The target is a Nudix hydrolase domain-containing protein from the Terrabacteria group.

Target sequence: MTVKEIRVISICVFRHDDSILVFHGFDSVKGTPFYRPLGGAVEFGETTREAIEREIREELGLEADDLKLLGTLENIFLYEGEPGHEIVFVYDGRFKDDSVYRMESLTVCEDNGVTMKATWRNLDSFDDYHRLVPEELMSLLRDNG

Starting minibinder sequence: RTLAEEVQELARLDAAERARRSRELARRILDAGEVNDPFVFINWFFQQVEEVPEPPEKLAAFVSVVDAWRAEFARRQ

This is the structural model for those sequences.
């Protein structure tokens, strides 16, 4: 039996022209992909900004810079048919290493040795099937320009 | 043979044969040991097949492998 909890998440939107860097996932119950910025759970004793810095170092081996809090979202959702509940701190930011902006994709490393990808995806490419998550993220990004 | 090609072949099969072949593929992926976390597997597998086709038979094949992998993972615990 899984314990339901509210998690505090930090994500960082890295922008390049009209694109943002997103992780590509899939929901087999909904039958659709989803796309989300990189980040992760805020750990005990760290700030939401520190969580971004740590996650980007751990997952990409890179340094985030110029972090600016854009806002917070309440993300209440179903994934794989299971309920999730997150309070999401959304940052704008840059990579210190400019070469990443010329790469088609970046390698995301997980603790168990699994590598996955994040790619630059045009904001206009998201729709009801190609879902940008959290659901309210697109509105937040449009309000902040 | 890529995982994308294997899923495409599964999409051509009837449901019974697709389920059987999906269990075989799921066991091979688990035996290879590249992924051992159910929360990671579906996203990793999606990225391996690149594009889950909108036609129902290709989606059914993708989901068939995901279901088989989860069942086999649970059995091995």

All structures and binding outcomes here are computational predictions, and none has been measured.

Trial 1 changes the binder's V to Q at position 63, in helix 4, and is predicted to be neutral. Valine only grazes the target's S28, whereas glutamine rests against it and hydrogen bonds to its backbone. Packing is lost between the binder's W44 and target M116, and between the binder's L59 and target F26, which may offset the new bond. The starting sequence remains the working design.

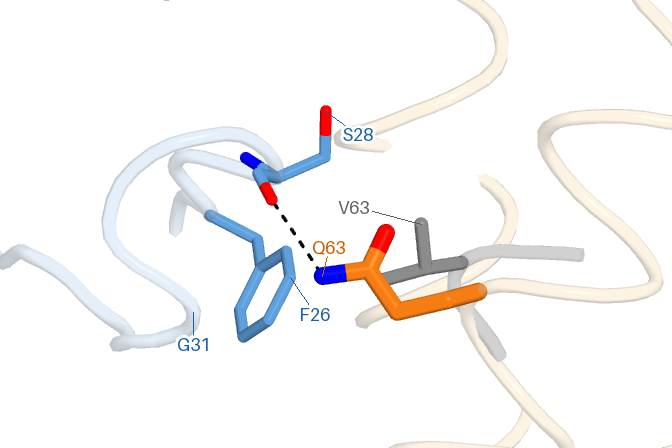
V to Q at position 63, with the old side chain in gray, the new one in orange, and target residues F26, S28 and G31 in blue. In every panel, a dashed line is a polar contact in that particular model; the text goes by what most predictions agree on, which may be fewer bonds.

Trial 2, L to T at position 59 in helix 4, scores far above the working design and takes its place. Leucine touches target F26 and G31, while the smaller threonine keeps only G31. Elsewhere, the binder's loop residues E50 and E54 gain hydrogen bonds to target H24 and Y129, respectively. The benefit may come from a better-seated loop, since the local contacts alone do not explain it.

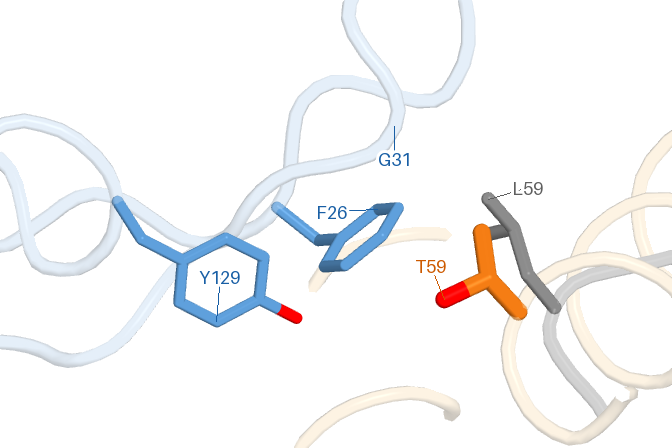
L to T at position 59, with target F26, G31 and Y129.

Trial 3 combines E to I at position 54 with R to H at position 70, and the predicted effect is negative. Isoleucine cannot keep the loop's hydrogen bond to target Y129. In helix 4, the shorter, mostly uncharged histidine loses arginine's salt bridge to target E80 and its hydrogen bond to S28. The binder's N43 also loses its bond to target Y79. Either replacement could be responsible, and neither is kept.

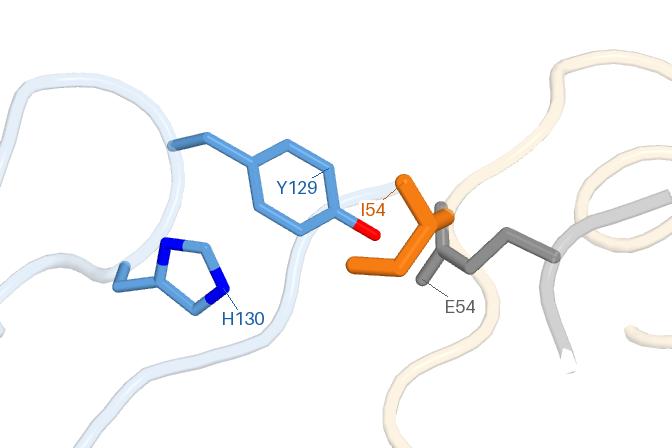
E to I at position 54, with target Y129 and H130.

In trial 4, F to I at position 62 in helix 4 is predicted to stabilize the complex, and it joins the working design. Both side chains lie against target F26, but nearby packing shifts: the binder's I42 moves from target S28 to E80, and the binder's V66 now meets S28. A smaller hydrophobic residue may let the helices settle more comfortably, even though the binder's E54 loses its bond to target Y129.

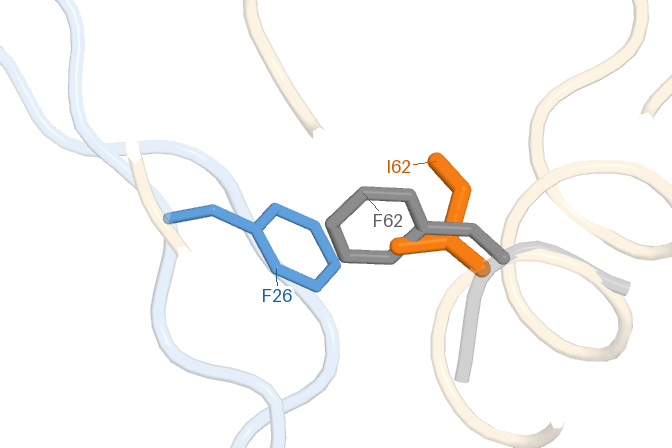
F to I at position 62, with target F26.

Trial 5 makes two replacements in helix 3, F to Y at position 46 and Q to L at position 47. The pair is predicted to be strongly deleterious and is dropped. Tyrosine keeps contact with target F26 and P33 but loses G25. Leucine still touches target M116 and K117, yet cannot make glutamine's hydrogen bonds to the backbone of H24 and K117. Losing those bonds is a plausible cause, though the two replacements are not tested separately.

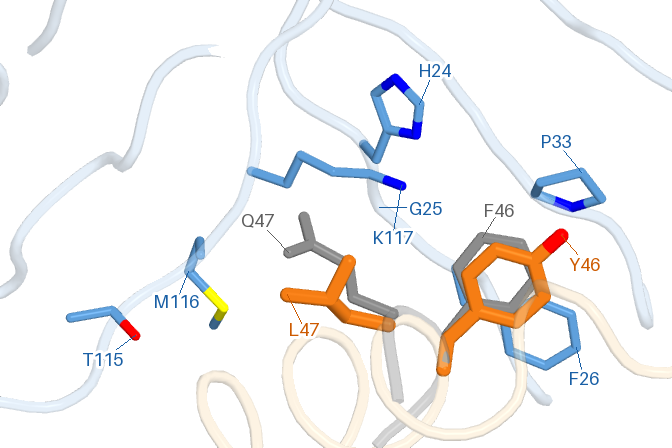
F to Y at position 46 and Q to L at position 47, with target residues including H24, G25, F26, P33, M116 and K117.

Trial 6 pairs E to L at position 50 with R to K at position 70 and scores below the working design, which stays as it is. The loop glutamate hydrogen bonds to target H24 and forms a salt bridge with K117, whereas leucine merely brushes H24. Lysine preserves the salt bridge to target E80, so position 50 is the likelier source of the loss, although this trial cannot establish that.

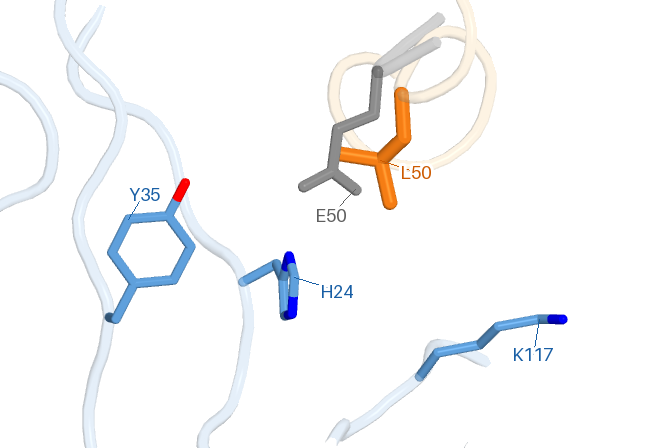
E to L at position 50, with target H24, Y35 and K117.

Trial 7, N to Y at position 43 in helix 3, is predicted to destabilize the complex. Asparagine hydrogen bonds to the backbone of target F26 and to Y79. Tyrosine retains the packing against target F23 and G25 and adds F34 and Y79, but makes neither bond. Extra surface contact apparently does not make up for a well-placed amide, and asparagine stays.

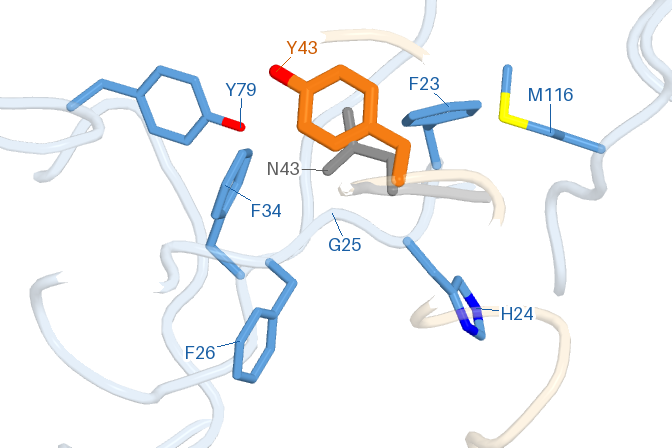
N to Y at position 43, with target residues including F23, G25, F26, F34 and Y79.

In trial 8, I to W at position 62 has a strongly negative predicted effect and is set aside. Tryptophan still meets target F26, while the binder's F39 loses contact with target Y79. Isoleucine scores above both phenylalanine and tryptophan here, which suggests that a bulky ring disturbs how the binder sits around target F26.

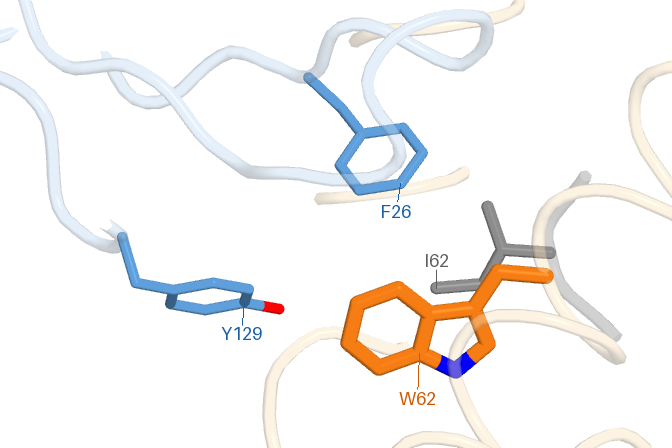
I to W at position 62, with target F26 and Y129.

Trial 9 changes W to H at position 44 in helix 3 and is predicted to be deleterious. Both residues contact V114 and M116 on a target strand, so the partners do not change. The smaller, more polar histidine probably covers this hydrophobic patch less well. The working design keeps its tryptophan.

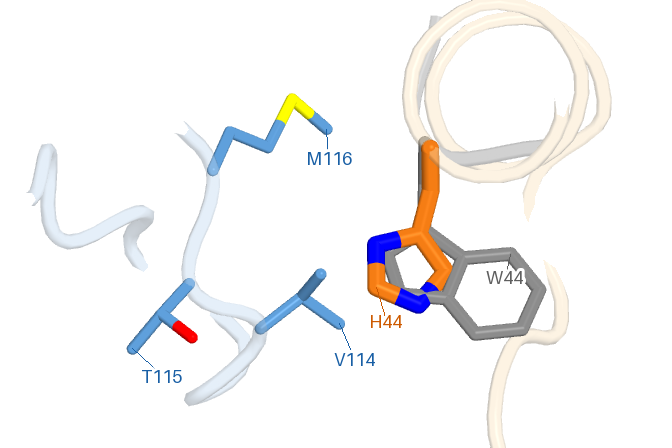
W to H at position 44, with target V114, T115 and M116.

Trial 10, E to M at position 50, scores below the working design and is not kept. Methionine lies against target H24 but loses the hydrogen bond to it, along with the salt bridge to K117. Because this replacement comes alone, it supports the reading of trial 6: polar partners seem to matter here in a way that hydrophobic contact does not replace.

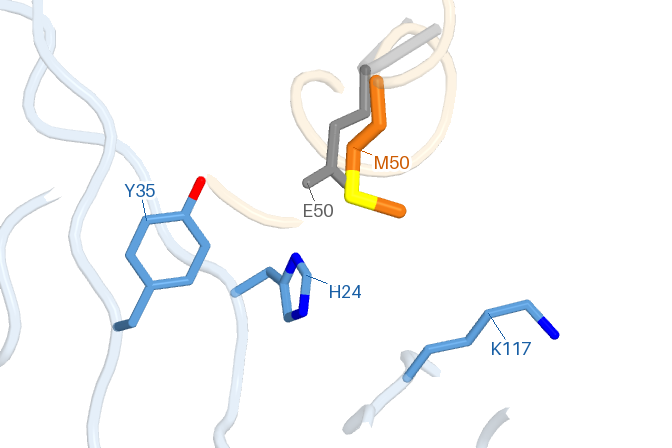
E to M at position 50, with target H24, Y35 and K117.

In trial 11, T to V at position 59 is predicted to be neutral, so threonine stays. The two side chains have similar shapes, and both touch target G31. Exchanging the hydroxyl for a methyl group makes little difference, which suggests that the gain in trial 2 does not depend on that hydroxyl.

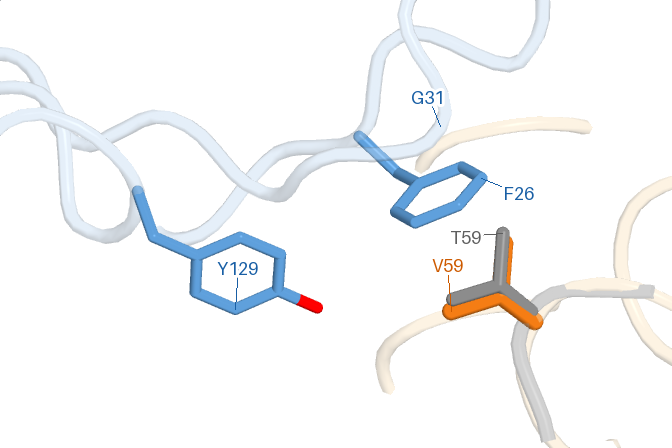
T to V at position 59, with target F26, G31 and Y129.

Trial 12 combines I to L at position 29 with F to R at position 39 and scores about level with the working design. Position 29, in helix 2, has no lasting contact with the target in either form. In helix 3, phenylalanine rests against target Y79 and E80, while arginine engages neither, despite a charge that could complement E80. That packing appears dispensable, at least in this pairing. Neither replacement is carried forward.

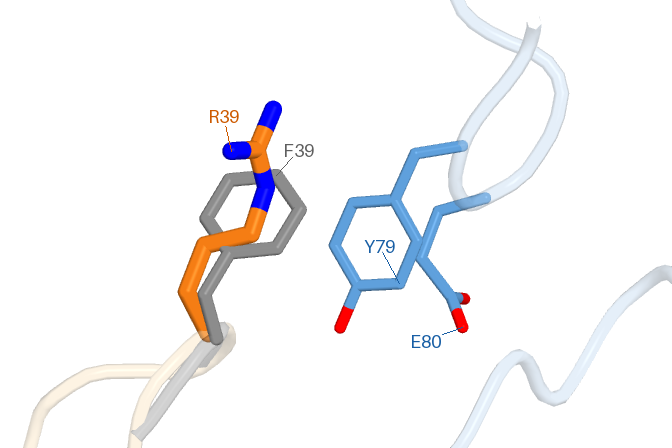
F to R at position 39, with target Y79 and E80.

Trial 13 changes F to M at position 39 and V to L at position 63. The predicted effect is neutral, and the working design is unchanged. Methionine preserves the contacts with target Y79 and E80. Leucine keeps target S28 but loses F26, and the binder's V66 also parts from target S28. Together with trials 1 and 12, this suggests that both positions tolerate some variety.

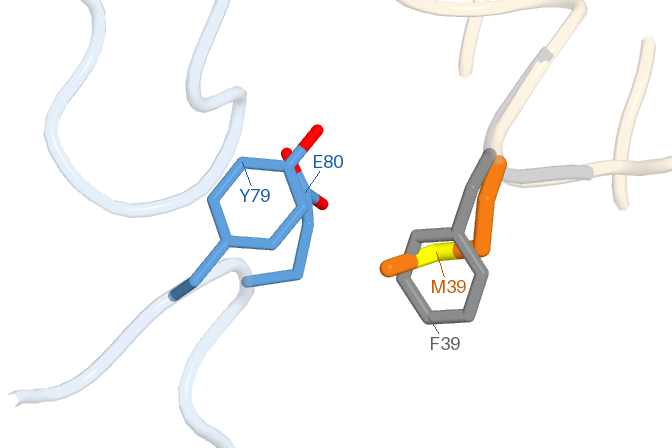
F to M at position 39, with target Y79 and E80.

Trial 14, I to W at position 42 in helix 3, is predicted to destabilize the complex greatly and is discarded. Isoleucine sits against target F26 and E80. With tryptophan, the binder cannot be placed reliably on the target, so there are no new contacts to interpret. The large ring may simply not fit.

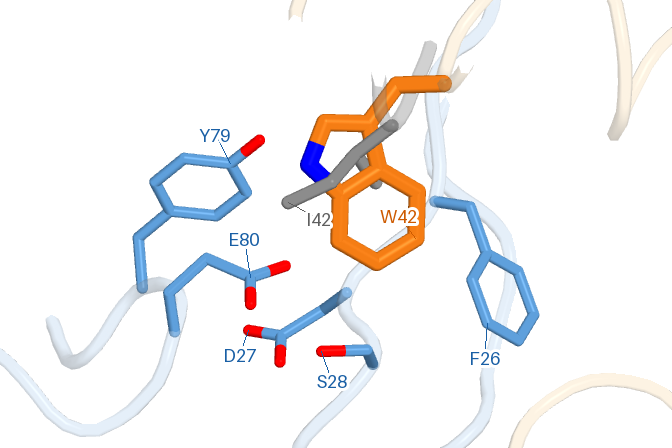
I to W at position 42, with target F26, D27, S28, Y79 and E80.

Trial 15 pairs T to F at position 59 with R to K at position 70. It is predicted to be beneficial, and both replacements enter the working design. Phenylalanine trades the contact with target G31 for F26 and P33, whose rings offer good surfaces for an aromatic side chain. Lysine maintains the salt bridge to target E80, and the binder's F46 regains contact with target H24. The new packing is a reasonable explanation, but neither replacement is tested alone, so the credit belongs to the pair. The result also cautions against reading trial 2 as a simple preference for small residues at position 59.

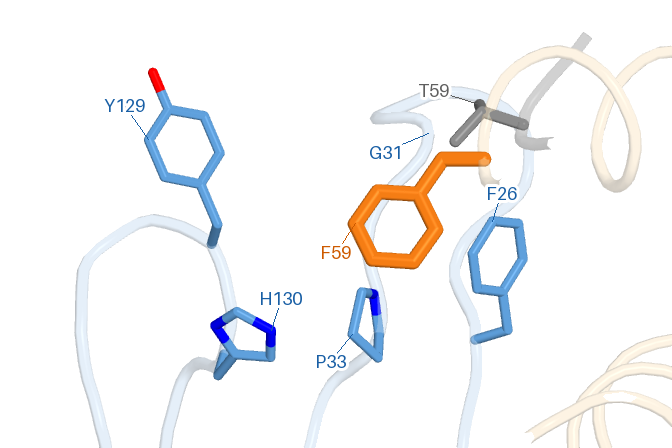
T to F at position 59, with target residues including F26, G31 and P33.

In trial 16, E to L at position 54 and K to H at position 70 together score far below the working design and are dropped. Glutamate both hydrogen bonds to target H130 and lies against it, whereas leucine offers only a backbone hydrogen bond. Histidine loses the salt bridge to target E80, and the binder's F39 loses contact with E80 too. As in trial 3, both charged residues are removed at once, so their contributions cannot be separated.

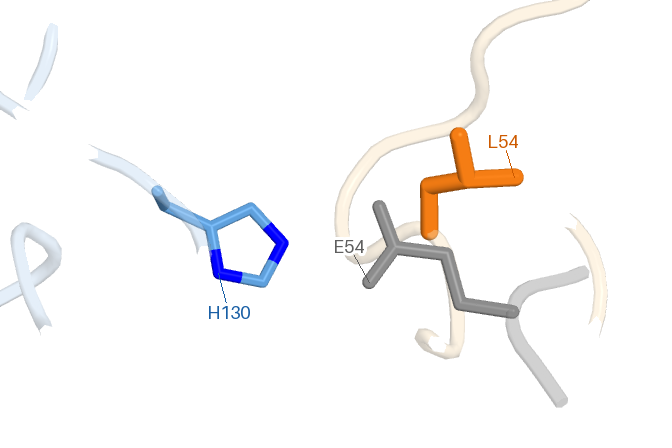
E to L at position 54, with target H130.

Trial 17, E to Y at position 34, is predicted to be neutral and is not adopted. This loop position only skims target V114 with either side chain, which probably explains why such a different chemistry matters so little.

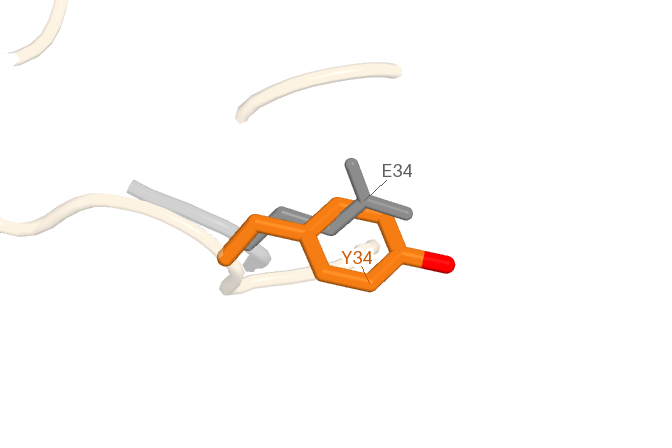
E to Y at position 34, with no target residue close enough to be drawn.

Trial 18 changes I to M at position 42, and the predicted effect is negative, so isoleucine stays. Methionine keeps target E80 but loses F26, and the binder's F46 slips away from target G25, although the binder's K70 gains a hydrogen bond to target S28. Taken with the tryptophan result, this suggests that the site suits a compact, branched side chain better than a longer or bulkier one.

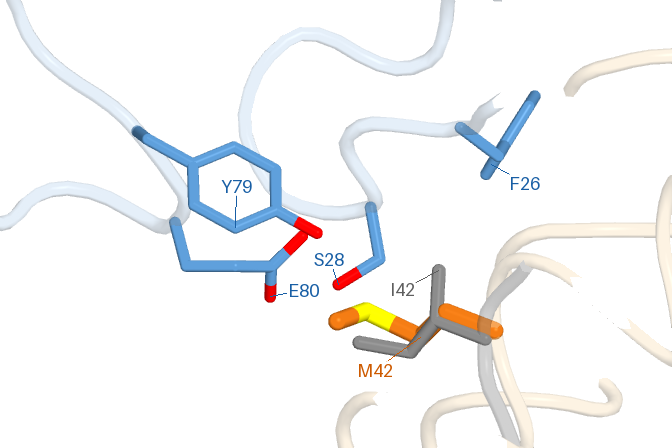
I to M at position 42, with target F26, S28, Y79 and E80.

The best design overall is the one from trial 15. It differs from the start by L to F at position 59, F to I at position 62 and R to K at position 70. It scores far above the starting design, and its interface is predicted with confidence.

Final sequence: RTLAEEVQELARLDAAERARRSRELARRILDAGEVNDPFVFINWFFQQVEEVPEPPEKFAAIVSVVDAWKAEFARRQ

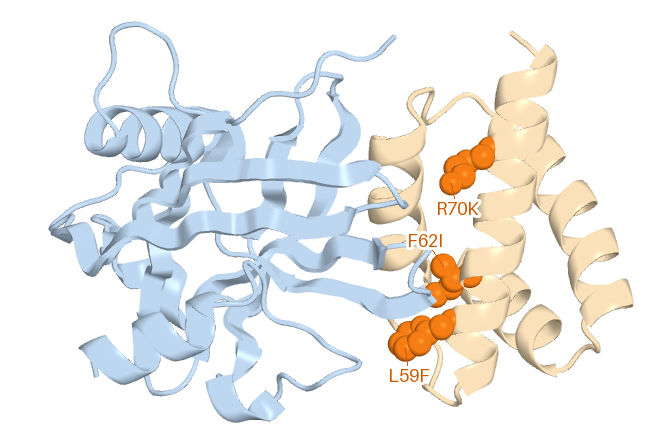
The whole final complex, with the target in pale blue, the binder in pale orange and the side chains that differ from the start as orange spheres.

The predictions favor a binder that surrounds target F26 with well-fitted hydrophobic side chains and hydrogen bonds to the backbone of the target's strands. Helix 3 carries much of this interface. It does best with a compact isoleucine at position 42, asparagine at 43 for the bonds to target F26 and Y79, and a large hydrophobic ring at 44 over target V114. The binder's F46 and Q47 are best kept together, with the glutamine bonding to the backbone of target H24 and K117.

In helix 4, the predictions favor isoleucine over aromatic residues at position 62, and phenylalanine at 59 alongside lysine at 70, whose positive charge pairs with target E80. In the preceding loop, they favor glutamate at 50, facing target H24, and possibly at 54, which is only ever changed together with position 70. Binder positions 34, 39 and 63 tolerate the replacements tried. The changes to avoid are tryptophan at 42 or 62, methionine at 42, histidine at 44, and replacements that give up the hydrogen bonds at 43, 47 or 50 or the salt bridge at 70, bearing in mind that the evidence for 47 and 70 comes from paired replacements.